# A nanobody against a globin: reading the interface edit by edit

The surface covered here is a greasy patch on a helical protein, a globin (the chain shown may be only one domain of it). Aromatic and aliphatic side chains form its middle, and charged and polar ones, several of them arginines, stand around it. The binder is a nanobody that reaches this patch with all three of its CDR loops. Every structure and every outcome below is computed: the labels express predicted interface quality, and no experiment stands behind them.

Target sequence: MAMLYDEVGGSEFFVRLVDCFYEGVVQDIVLWPLYPDHDDLAGARERLTLFLIQYWGGPTTYSDERGHPRLRQRHFPFAIGELERDRWMLHMQAAVDECATDPNIHAQLTEYMTNAAQHMINR

Starting nanobody: QVQLVESGGGLVQPGGSLRLSCAASGINLRFVDVGWYRQAPGKQRELVARSDLFGSIDYADSVKGRFTISRDNDKSTVYLQMNSLKPEDTAVYYCNIALPNLLLMTDEDSWGQGTQVTVSS

The predicted pose of the binder on its target:
Amino acid sequence: MAMLYDEVGGSEFFVRLVDCFYEGVVQDIVLWPLYPDHDDLAGARERLTLFLIQYWGGPTTYSDERGHPRLRQRHFPFAIGELERDRWMLHMQAAVDECATDPNIHAQLTEYMTNAAQHMINR
Amino acid sequence: QVQLVESGGGLVQPGGSLRLSCAASGINLRFVDVGWYRQAPGKQRELVARSDLFGSIDYADSVKGRFTISRDNDKSTVYLQMNSLKPEDTAVYYCNIALPNLLLMTDEDSWGQGTQVTVSS
């Protein structure tokens, strides 16, 4: 049974996907204020990449590093509502459209990201 | 909003069993790590058992083979089966969920109010 991680060529795909996603985020007036410390963006970028790699069947680096003080000491001070969810999804969909040219891969990632976005709402 | 309500604690003799339940509302358990922690008087809260969203389960060394974490995602409920209880298991037990927020990739922890487990002869 082939994992999507293997089908897309491994970690490089997810690095590209996340880089494309954050290109949009850094220009978004709704999302950009949620990163008041510019160094937080670099960390968030790395963690999202590792999470997706593991979720789709790659190395377990994300789980191995979850106890890291930087990750556990950060609190999310903002309410995440439909606006933030929609903007997150806008940039993630654009990244999936750019990076996933195979329709089957595109469909799988779109389905996952749509469901994940709904569960980030905390209000 | 996320709410967690623990139940099933109580007084039990050494060697006995208890089953803790944690009813979760406002969250889909498939997207979170779930766990049980405990805190005895004068001690720091410590991990007892954790079931992550990737399918891995970890136990504290002191409870391995005696405790079993499980979850029923359809019923939004997390369980801790505690067998062969010892006086040192006496503590307040807390249900925890950790939601990886994919926007900032920080964990958003939610905690229940706790349920007392007392193991005494």
């Amino acid at each position: 049974m082939a994992m999507l991680y293997d089908e897309v060529g491994g970690s490089e795909f997810f690095v590209r996907l996340v880089d494309c996603f954050y290109e949009g985020v850094v220009q978004d007036i709704v999302l950009w204020p949620l990163y008041p410390d510019h160094d937080d963006l670099a960390g968030a970028r790395e963690r999202l990449t590792l999470f997706l790699i593991q979720y789709w069947g790659g190395p377990t680096t994300y789980s191995d590093e979850r106890g890291h003080p930087r990750l556990r000491q950060r609190h999310f001070p903002f309410a995440i509502g439909e606006l933030e969810r929609d903007r997150w999804m806008l940039h993630m969909q654009a990244a999936v459209d750019e990076c996933a040219t195979d329709p089957n891969i595109h469909a799988q990632l779109t389905e996952y990201m749509t469901n994940a976005a709904q569960h980030m709402i905390n209000r | 909003q996320v709410q967690l309500v623990e139940s099933g604690g109580g007084l039990v003799q050494p060697g006995g069993s208890l089953r803790l339940s944690c009813a979760a509302s406002g969250i889909n358990l498939r997207f979170v790590d779930v766990g049980w922690y405990r805190q005895a008087p004068g001690k720091q809260r410590e991990l007892v058992a954790r079931s992550d969203l990737f399918g891995s389960i970890d136990y504290a060394d002191s409870v391995k083979g005696r405790f079993t974490i499980s979850r029923d995602n359809d019923k939004s409920t997390v369980y801790l089966q505690m067998n062969s209880l010892k006086p040192e298991d006496t503590a307040v037990y807390y249900c925890n969920i950790a939601l990886p927020n994919l926007l900032l990739m920080t964990d958003e922890d939610s905690w229940g109010q706790g349920t007392q487990v007392t193991v005494s002869s």

Residues are counted sequentially along each chain, not by an antibody numbering scheme. In the starting model, the nanobody's CDR3 supplies most of the contacts. Its Leu102, Leu103 and Met105 lie among the target's Leu34, Leu48, Phe51 and Trp88, while its Asp107 forms a salt bridge with the target's Arg66. CDR2 covers the target's Phe51 and Tyr55 with Leu53 and Phe54, and CDR1 meets the target's Asn115 and His119 through Asn28 and Phe31. This is the first working design.

## The far end of CDR3 and the Phe54 contact

The first variant carries E108I. Glu108, near the end of CDR3, rests against the target's Phe76. With Ile there, the modelled interaction gets weaker, and the working design stays as it is. Ile108 still touches Phe76, so the contacts don't explain the drop; losing the negative charge may contribute.

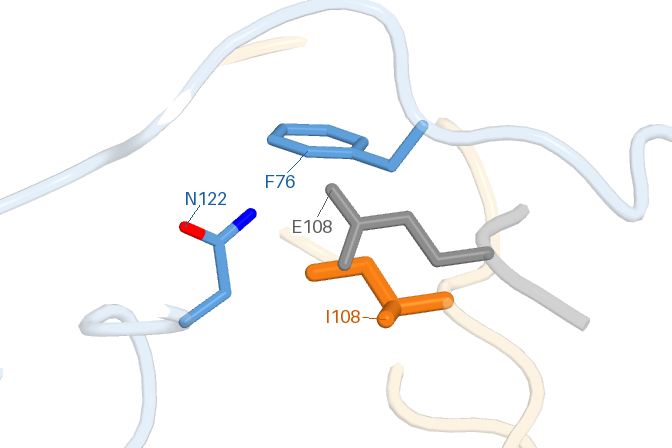
Close-up of E108I, with the old side chain in gray, the new one in orange and the target's Phe76 and Asn122 in blue. Throughout, dashed lines are the polar contacts of just the one model drawn; the text goes by what most predictions agree on, which may be fewer bonds.

The next variant joins two edits, F54Y/L104D. Phe54 in CDR2 sits against the target's Phe51, Gln54, Tyr55 and Tyr62. Leu104 in CDR3 lies on Tyr35 and Phe76, and its backbone hydrogen-bonds to Arg47. The predicted interaction becomes much weaker, without a reliable pose, and neither edit is kept. A charged Asp in place of a greasy Leu beside aromatic rings is a plausible liability, but the pair can't be separated.

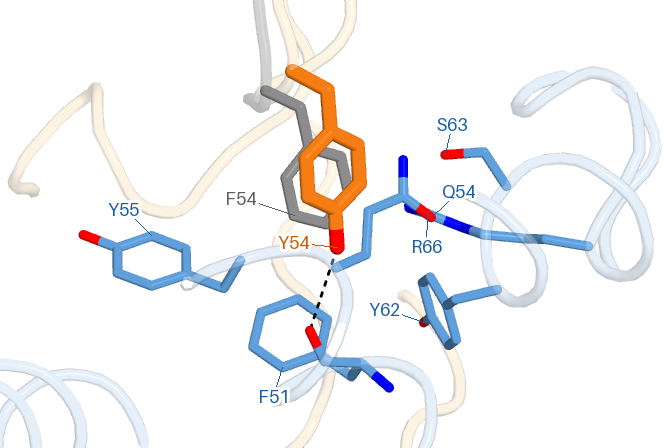
Close-up of F54Y, with the target's Phe51, Gln54, Tyr55, Tyr62, Ser63 and Arg66.

Another pair follows, F54D/L103I. Phe54 has the contacts just described; Leu103 fills a space between the target's Leu34, Tyr35 and Trp88, with backbone hydrogen bonds to Tyr22 and Tyr35. Again the modelled interaction is far weaker and no dependable pose emerges, so the working design is unchanged. Asp54 would swap an aromatic ring for a charge against a largely aromatic surface, which may hurt, though Ile103 could share the blame.

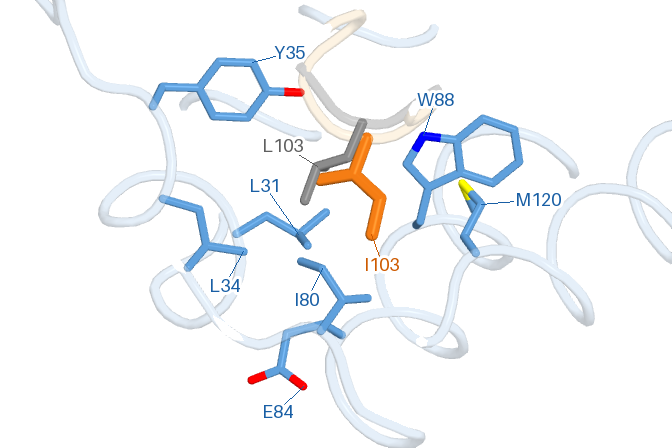
Close-up of L103I, with the target's Leu31, Leu34, Tyr35, Ile80, Glu84, Trp88 and Met120.

## Asn101 and the outer contacts of CDR1 and CDR3

The variant N101Y changes a CDR3 residue that only grazes the target's Phe76, Ile80 and Met120. Its computed interaction is much weaker, and the edit is dropped. The model gives no trustworthy placement for Tyr101. Tyr is far bulkier than Asn, so crowding is a reasonable guess.

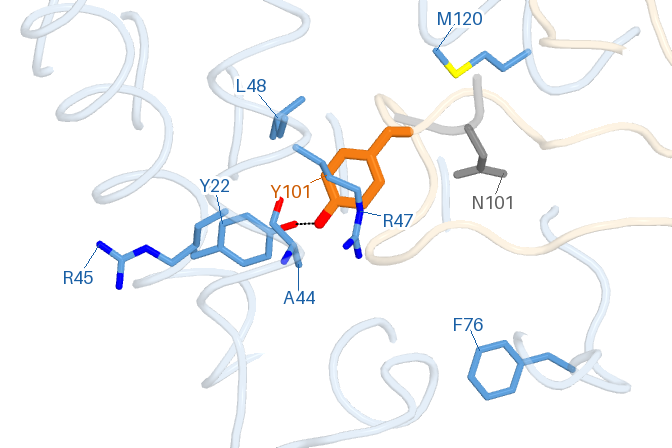
Close-up of N101Y, with the target's Tyr22, Ala44, Arg45, Arg47, Leu48, Phe76 and Met120.

Next comes N28D/L104V. Asn28 in CDR1 rests on the target's His119, and Leu104 has the Tyr35, Phe76 and Arg47 contacts already noted. The predicted interaction gets stronger, and both edits enter the working design. Asp28 and Val104 keep the contacts of the residues they replace. Nearby, Asn101's side chain gains a hydrogen bond to the backbone of Met120 and Leu103 reaches Ile80, while Leu103 leaves Tyr35 and Glu108 leaves Phe76. Val is smaller than Leu but just as greasy, which may be why it is tolerated; how the gain divides between the two edits is unknown.

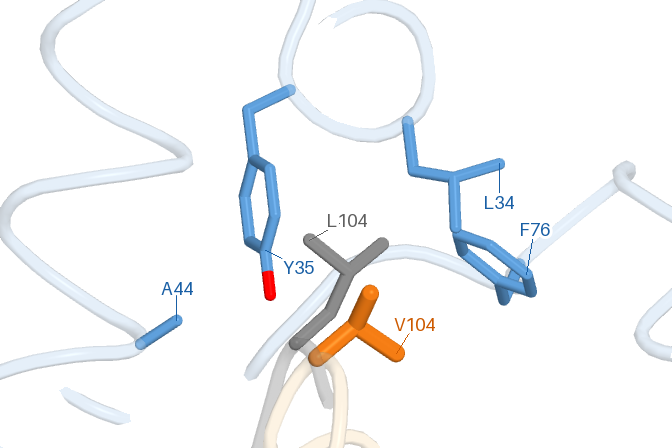
Close-up of L104V, with the target's Leu34, Tyr35, Ala44 and Phe76.

## Leu53 and the CDR3 core

L53E alters a CDR2 residue that lies against the target's Phe51. The modelled interaction weakens greatly, no firm pose is found, and Leu53 stays. Glu brings a negative charge to a spot where Leu met an aromatic ring, a likely cost that the nearby Arg66 evidently doesn't repay in the prediction.

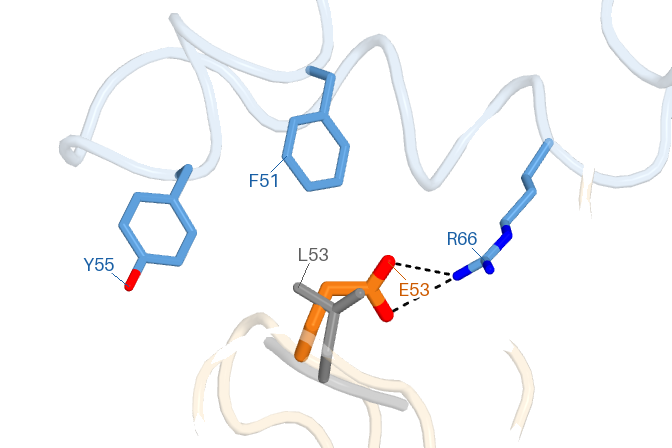
Close-up of L53E, with the target's Phe51, Tyr55 and Arg66.

L102I is a subtler change. Leu102, in the middle of CDR3, nestles among the target's Leu48, Phe51, Trp88 and Tyr112, and its backbone hydrogen-bonds to Trp88. Even so, the predicted interaction is much weaker, and Leu102 remains. Ile is equally greasy and equal in size, so the different branching of its side chain is the likeliest culprit, though without a reliable pose the contacts can't confirm it.

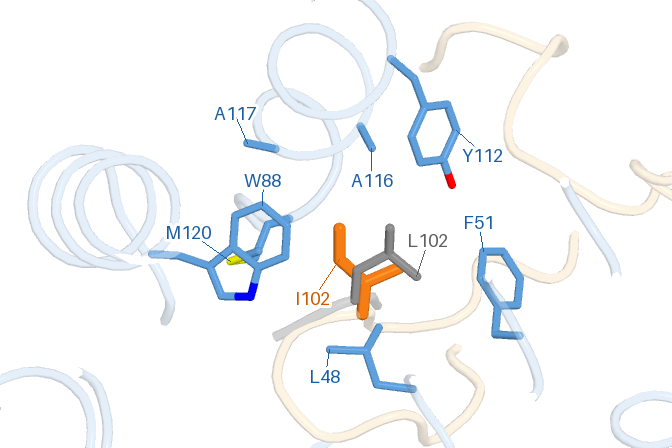
Close-up of L102I, with the target's Leu48, Phe51, Trp88, Tyr112, Ala116, Ala117 and Met120.

L103F enlarges the neighbouring residue. Leu103 sits among Leu31, Leu34, Ile80, Trp88 and Met120 of the target, with a backbone hydrogen bond to Tyr35. The modelled interaction becomes weaker, and the edit is not carried forward. Phe103 actually touches more, adding Tyr35, Phe76 and Glu84, and its backbone bonds to Tyr22 instead. Yet hydrogen bonds are lost around it: Asn101 to Met120, Leu102 to Trp88 and Met105 to Arg47. The larger ring probably gains its contacts by disturbing its neighbours.

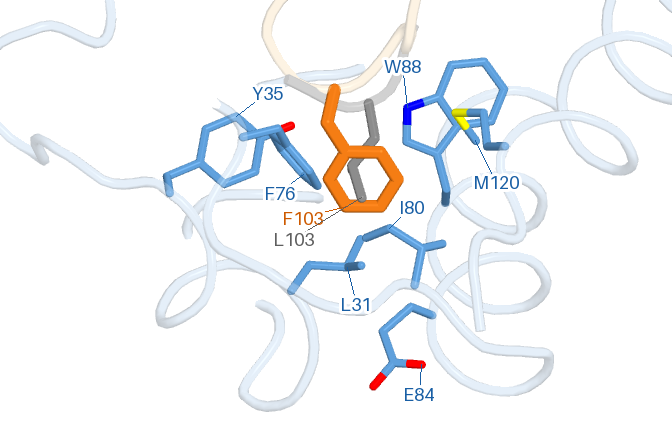
Close-up of L103F, with the target's Leu31, Tyr35, Phe76, Ile80, Glu84, Trp88 and Met120.

E108D returns to the far end of CDR3, where Glu108 now makes only slight contact with Phe76, Ile80 and Asn122. The computed interaction is weaker, so Glu108 stays. Asp108 just grazes His75. Elsewhere Leu103 regains Tyr35, but Phe31 loses Ala116, Leu103 loses Leu31, and Met105's backbone bond to Arg47 disappears. Asp keeps the charge on a shorter side chain, so reach may matter here.

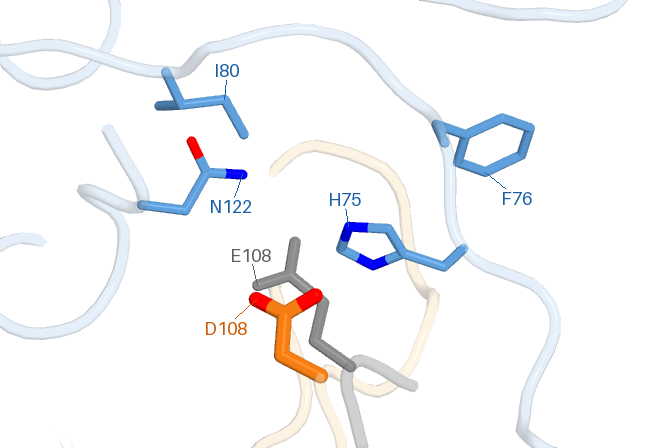
Close-up of E108D, with the target's His75, Phe76, Ile80 and Asn122.

L102E puts a charge where Leu102 meets Leu48, Phe51, Trp88 and Tyr112. The predicted interaction is far weaker, with no settled pose, and the edit is discarded. A charged side chain would have to give up water to enter this mostly greasy pocket, which probably accounts for the loss.

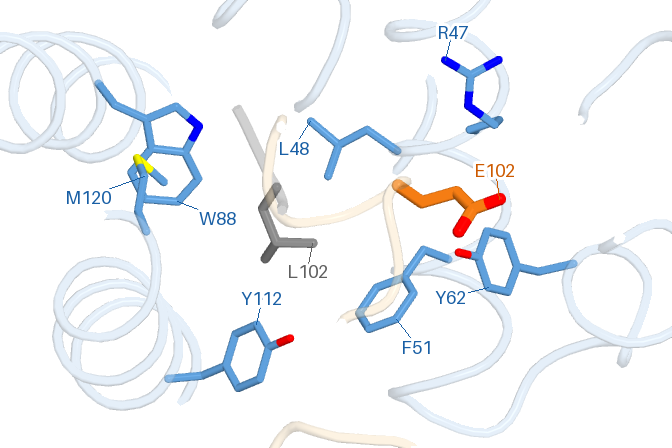
Close-up of L102E, laid onto the earlier design's pose, with the target's Arg47, Leu48, Phe51, Tyr62, Trp88, Tyr112 and Met120.

N101D is nearly the same size as the residue it replaces. Asn101's side chain hydrogen-bonds to the backbone of Met120. The modelled interaction nonetheless becomes much weaker, and Asn101 is retained. No reliable pose shows what becomes of that bond; the likely problem is the new negative charge, since size hardly changes.

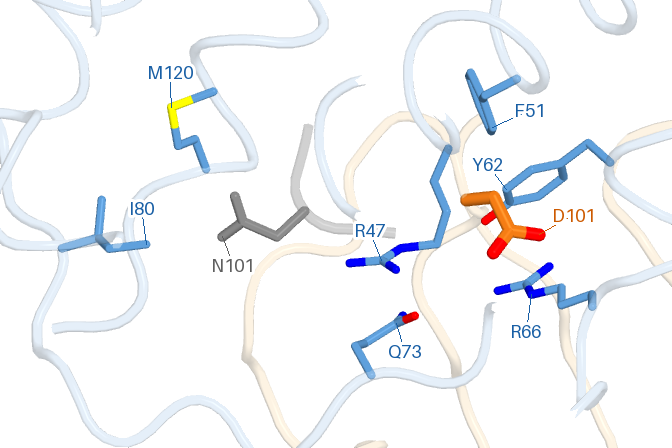
Close-up of N101D, laid onto the earlier design's pose, with the target's Arg47, Phe51, Tyr62, Arg66, Gln73, Ile80 and Met120.

## The CDR3 edge, Leu53 and position 100

D109E lengthens an acidic side chain at the edge of CDR3. Asp109 has no steady contact with the target. The predicted interaction gets stronger, and Glu109 joins the working design. It now rests against Gln73, and the nanobody's Arg50 gains a contact with Pro69. The extra length plausibly lets the side chain reach the surface.

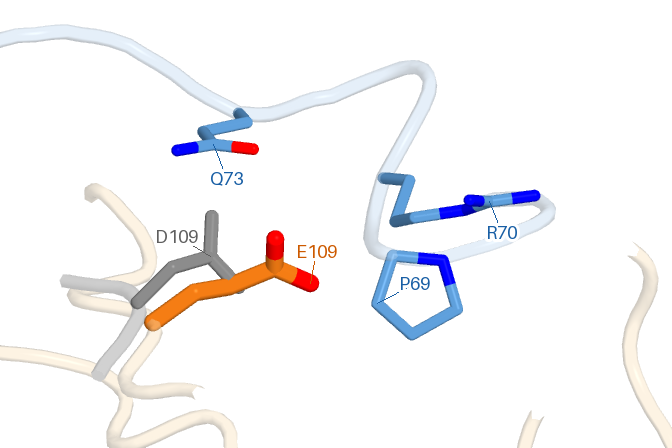
Close-up of D109E, with the target's Pro69, Arg70 and Gln73.

L53K gives CDR2 a positive charge in place of Leu53, which touches Phe51 and Tyr55. The modelled interaction is much weaker, and the edit is left out. Lys53 holds on to Phe51 but not Tyr55, and the whole pose shifts: Arg50 loses Pro69, Asn101 its bond to Met120, and Leu102 its contact with Leu48, while Leu103 regains Tyr35. Trading a greasy side chain for a charged one may unsettle this contact.

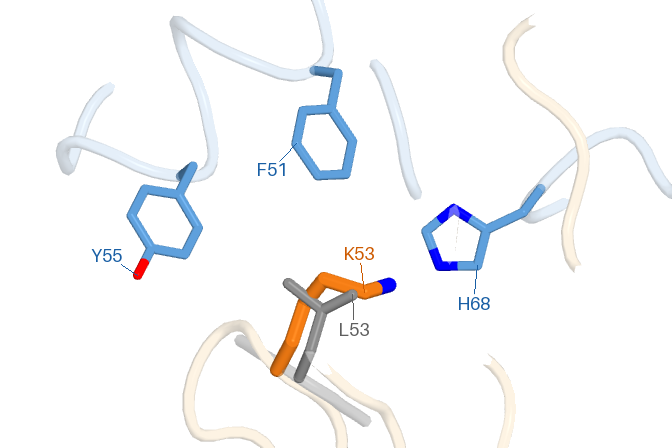
Close-up of L53K, with the target's Phe51, Tyr55 and His68.

P100I sits at the start of the CDR3 contact, where Pro100 lies on Phe51. The predicted interaction gets stronger, and Ile100 is carried forward. It keeps Phe51; meanwhile Asp28's backbone bonds to His119 and Leu102 reaches Ala116, at the price of Leu102's backbone bond to Trp88. Ile is greasy, which suits Phe51, and it lacks proline's ring, so the loop may settle more easily.

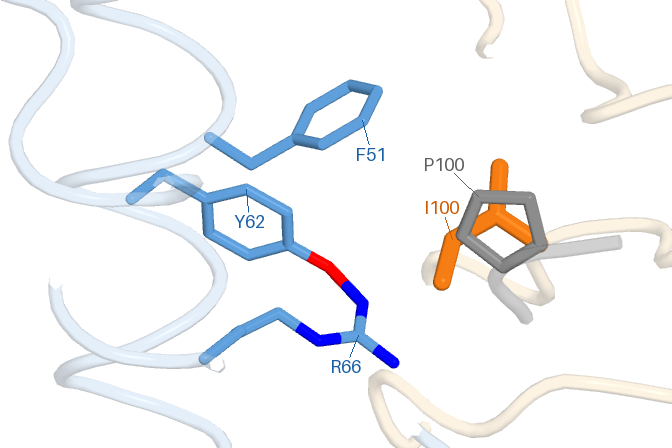
Close-up of P100I, with the target's Phe51, Tyr62 and Arg66.

L53K is now made again, this time beside Ile100. Leu53 once more touches Phe51 and Tyr55. Here the modelled interaction gets stronger, and Lys53 enters the working design. It still rests on Phe51 and loses Tyr55, and it places a like charge close to Arg66. The contacts don't explain the gain. What differs from the earlier test is residue 100, so the effect of Lys53 appears to depend on it.

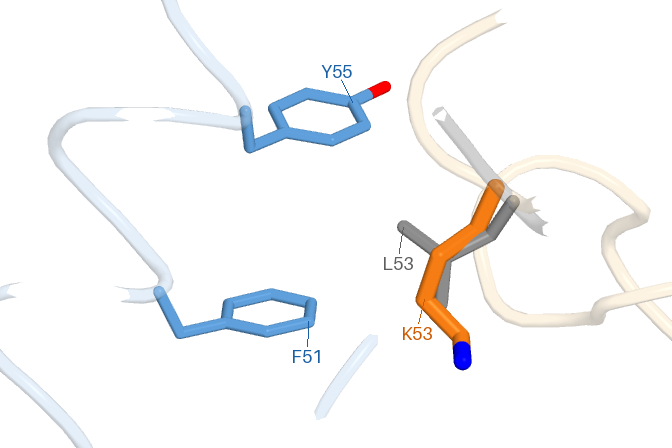
Close-up of L53K on the design with Ile100, with the target's Phe51 and Tyr55.

L103S shrinks the residue that fills the space between Leu34, Tyr35, Ile80, Trp88 and Met120, and whose backbone bonds to Tyr35. The predicted interaction is much weaker, without a dependable pose, and Leu103 stays. Ser is small and polar, so it probably leaves this greasy space poorly filled.

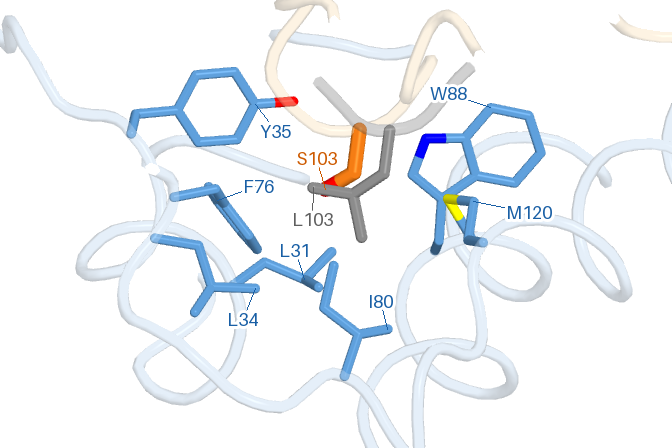
Close-up of L103S, with the target's Leu31, Leu34, Tyr35, Phe76, Ile80, Trp88 and Met120.

## The best design and what this target wants

The best design carries N28D, L53K, P100I, L104V and D109E, and its modelled interaction is far stronger than that of the start.

Best design: QVQLVESGGGLVQPGGSLRLSCAASGIDLRFVDVGWYRQAPGKQRELVARSDKFGSIDYADSVKGRFTISRDNDKSTVYLQMNSLKPEDTAVYYCNIALINLLVMTDEESWGQGTQVTVSS

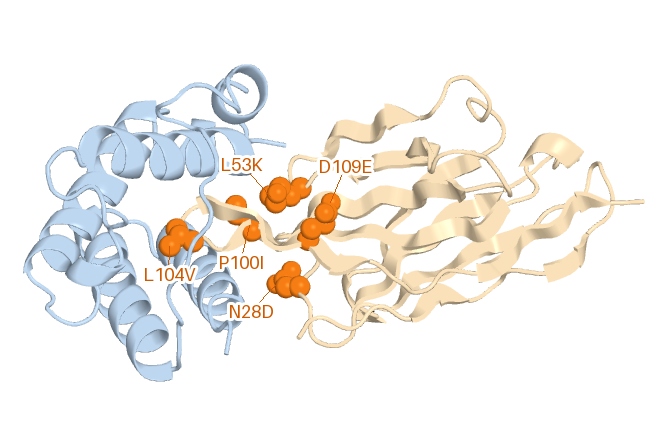
The whole final complex, with the target in pale blue, the binder in pale orange and the side chains that differ from the start as orange spheres.

The predictions favor a greasy CDR3 core with closely matched shapes. Position 102 wants Leu against Leu48, Phe51 and Trp88; both a charge and the altered branching of Ile cost a great deal. Position 103 also favors Leu: Phe is weaker despite more contacts, and Ser is much weaker, while Ile was tried only alongside F54D. Position 100 favors Ile over Pro against Phe51.

At position 101, keep Asn, whose side chain bonds to the backbone of Met120, and avoid both the bulk of Tyr and the charge of Asp. Glu is favored at 108 over Ile and Asp, and at 109 over Asp, where it reaches Gln73.

Other lessons are less certain. Asp28 and Val104 improve the prediction together, so neither can claim the gain. Phe54 covers Phe51, Tyr55 and Tyr62, but it was replaced only in failing pairs. At position 53, Glu is unfavorable, and Lys helps only once Ile100 is present, a reminder to retest an edit when its surroundings change.

Around the rim, the best model pairs the binder's Asp33 and Asp107 with the target's Arg66, and its Arg30 with Glu111. These salt bridges were never tested by an edit, but opposite charges make them sensible to keep.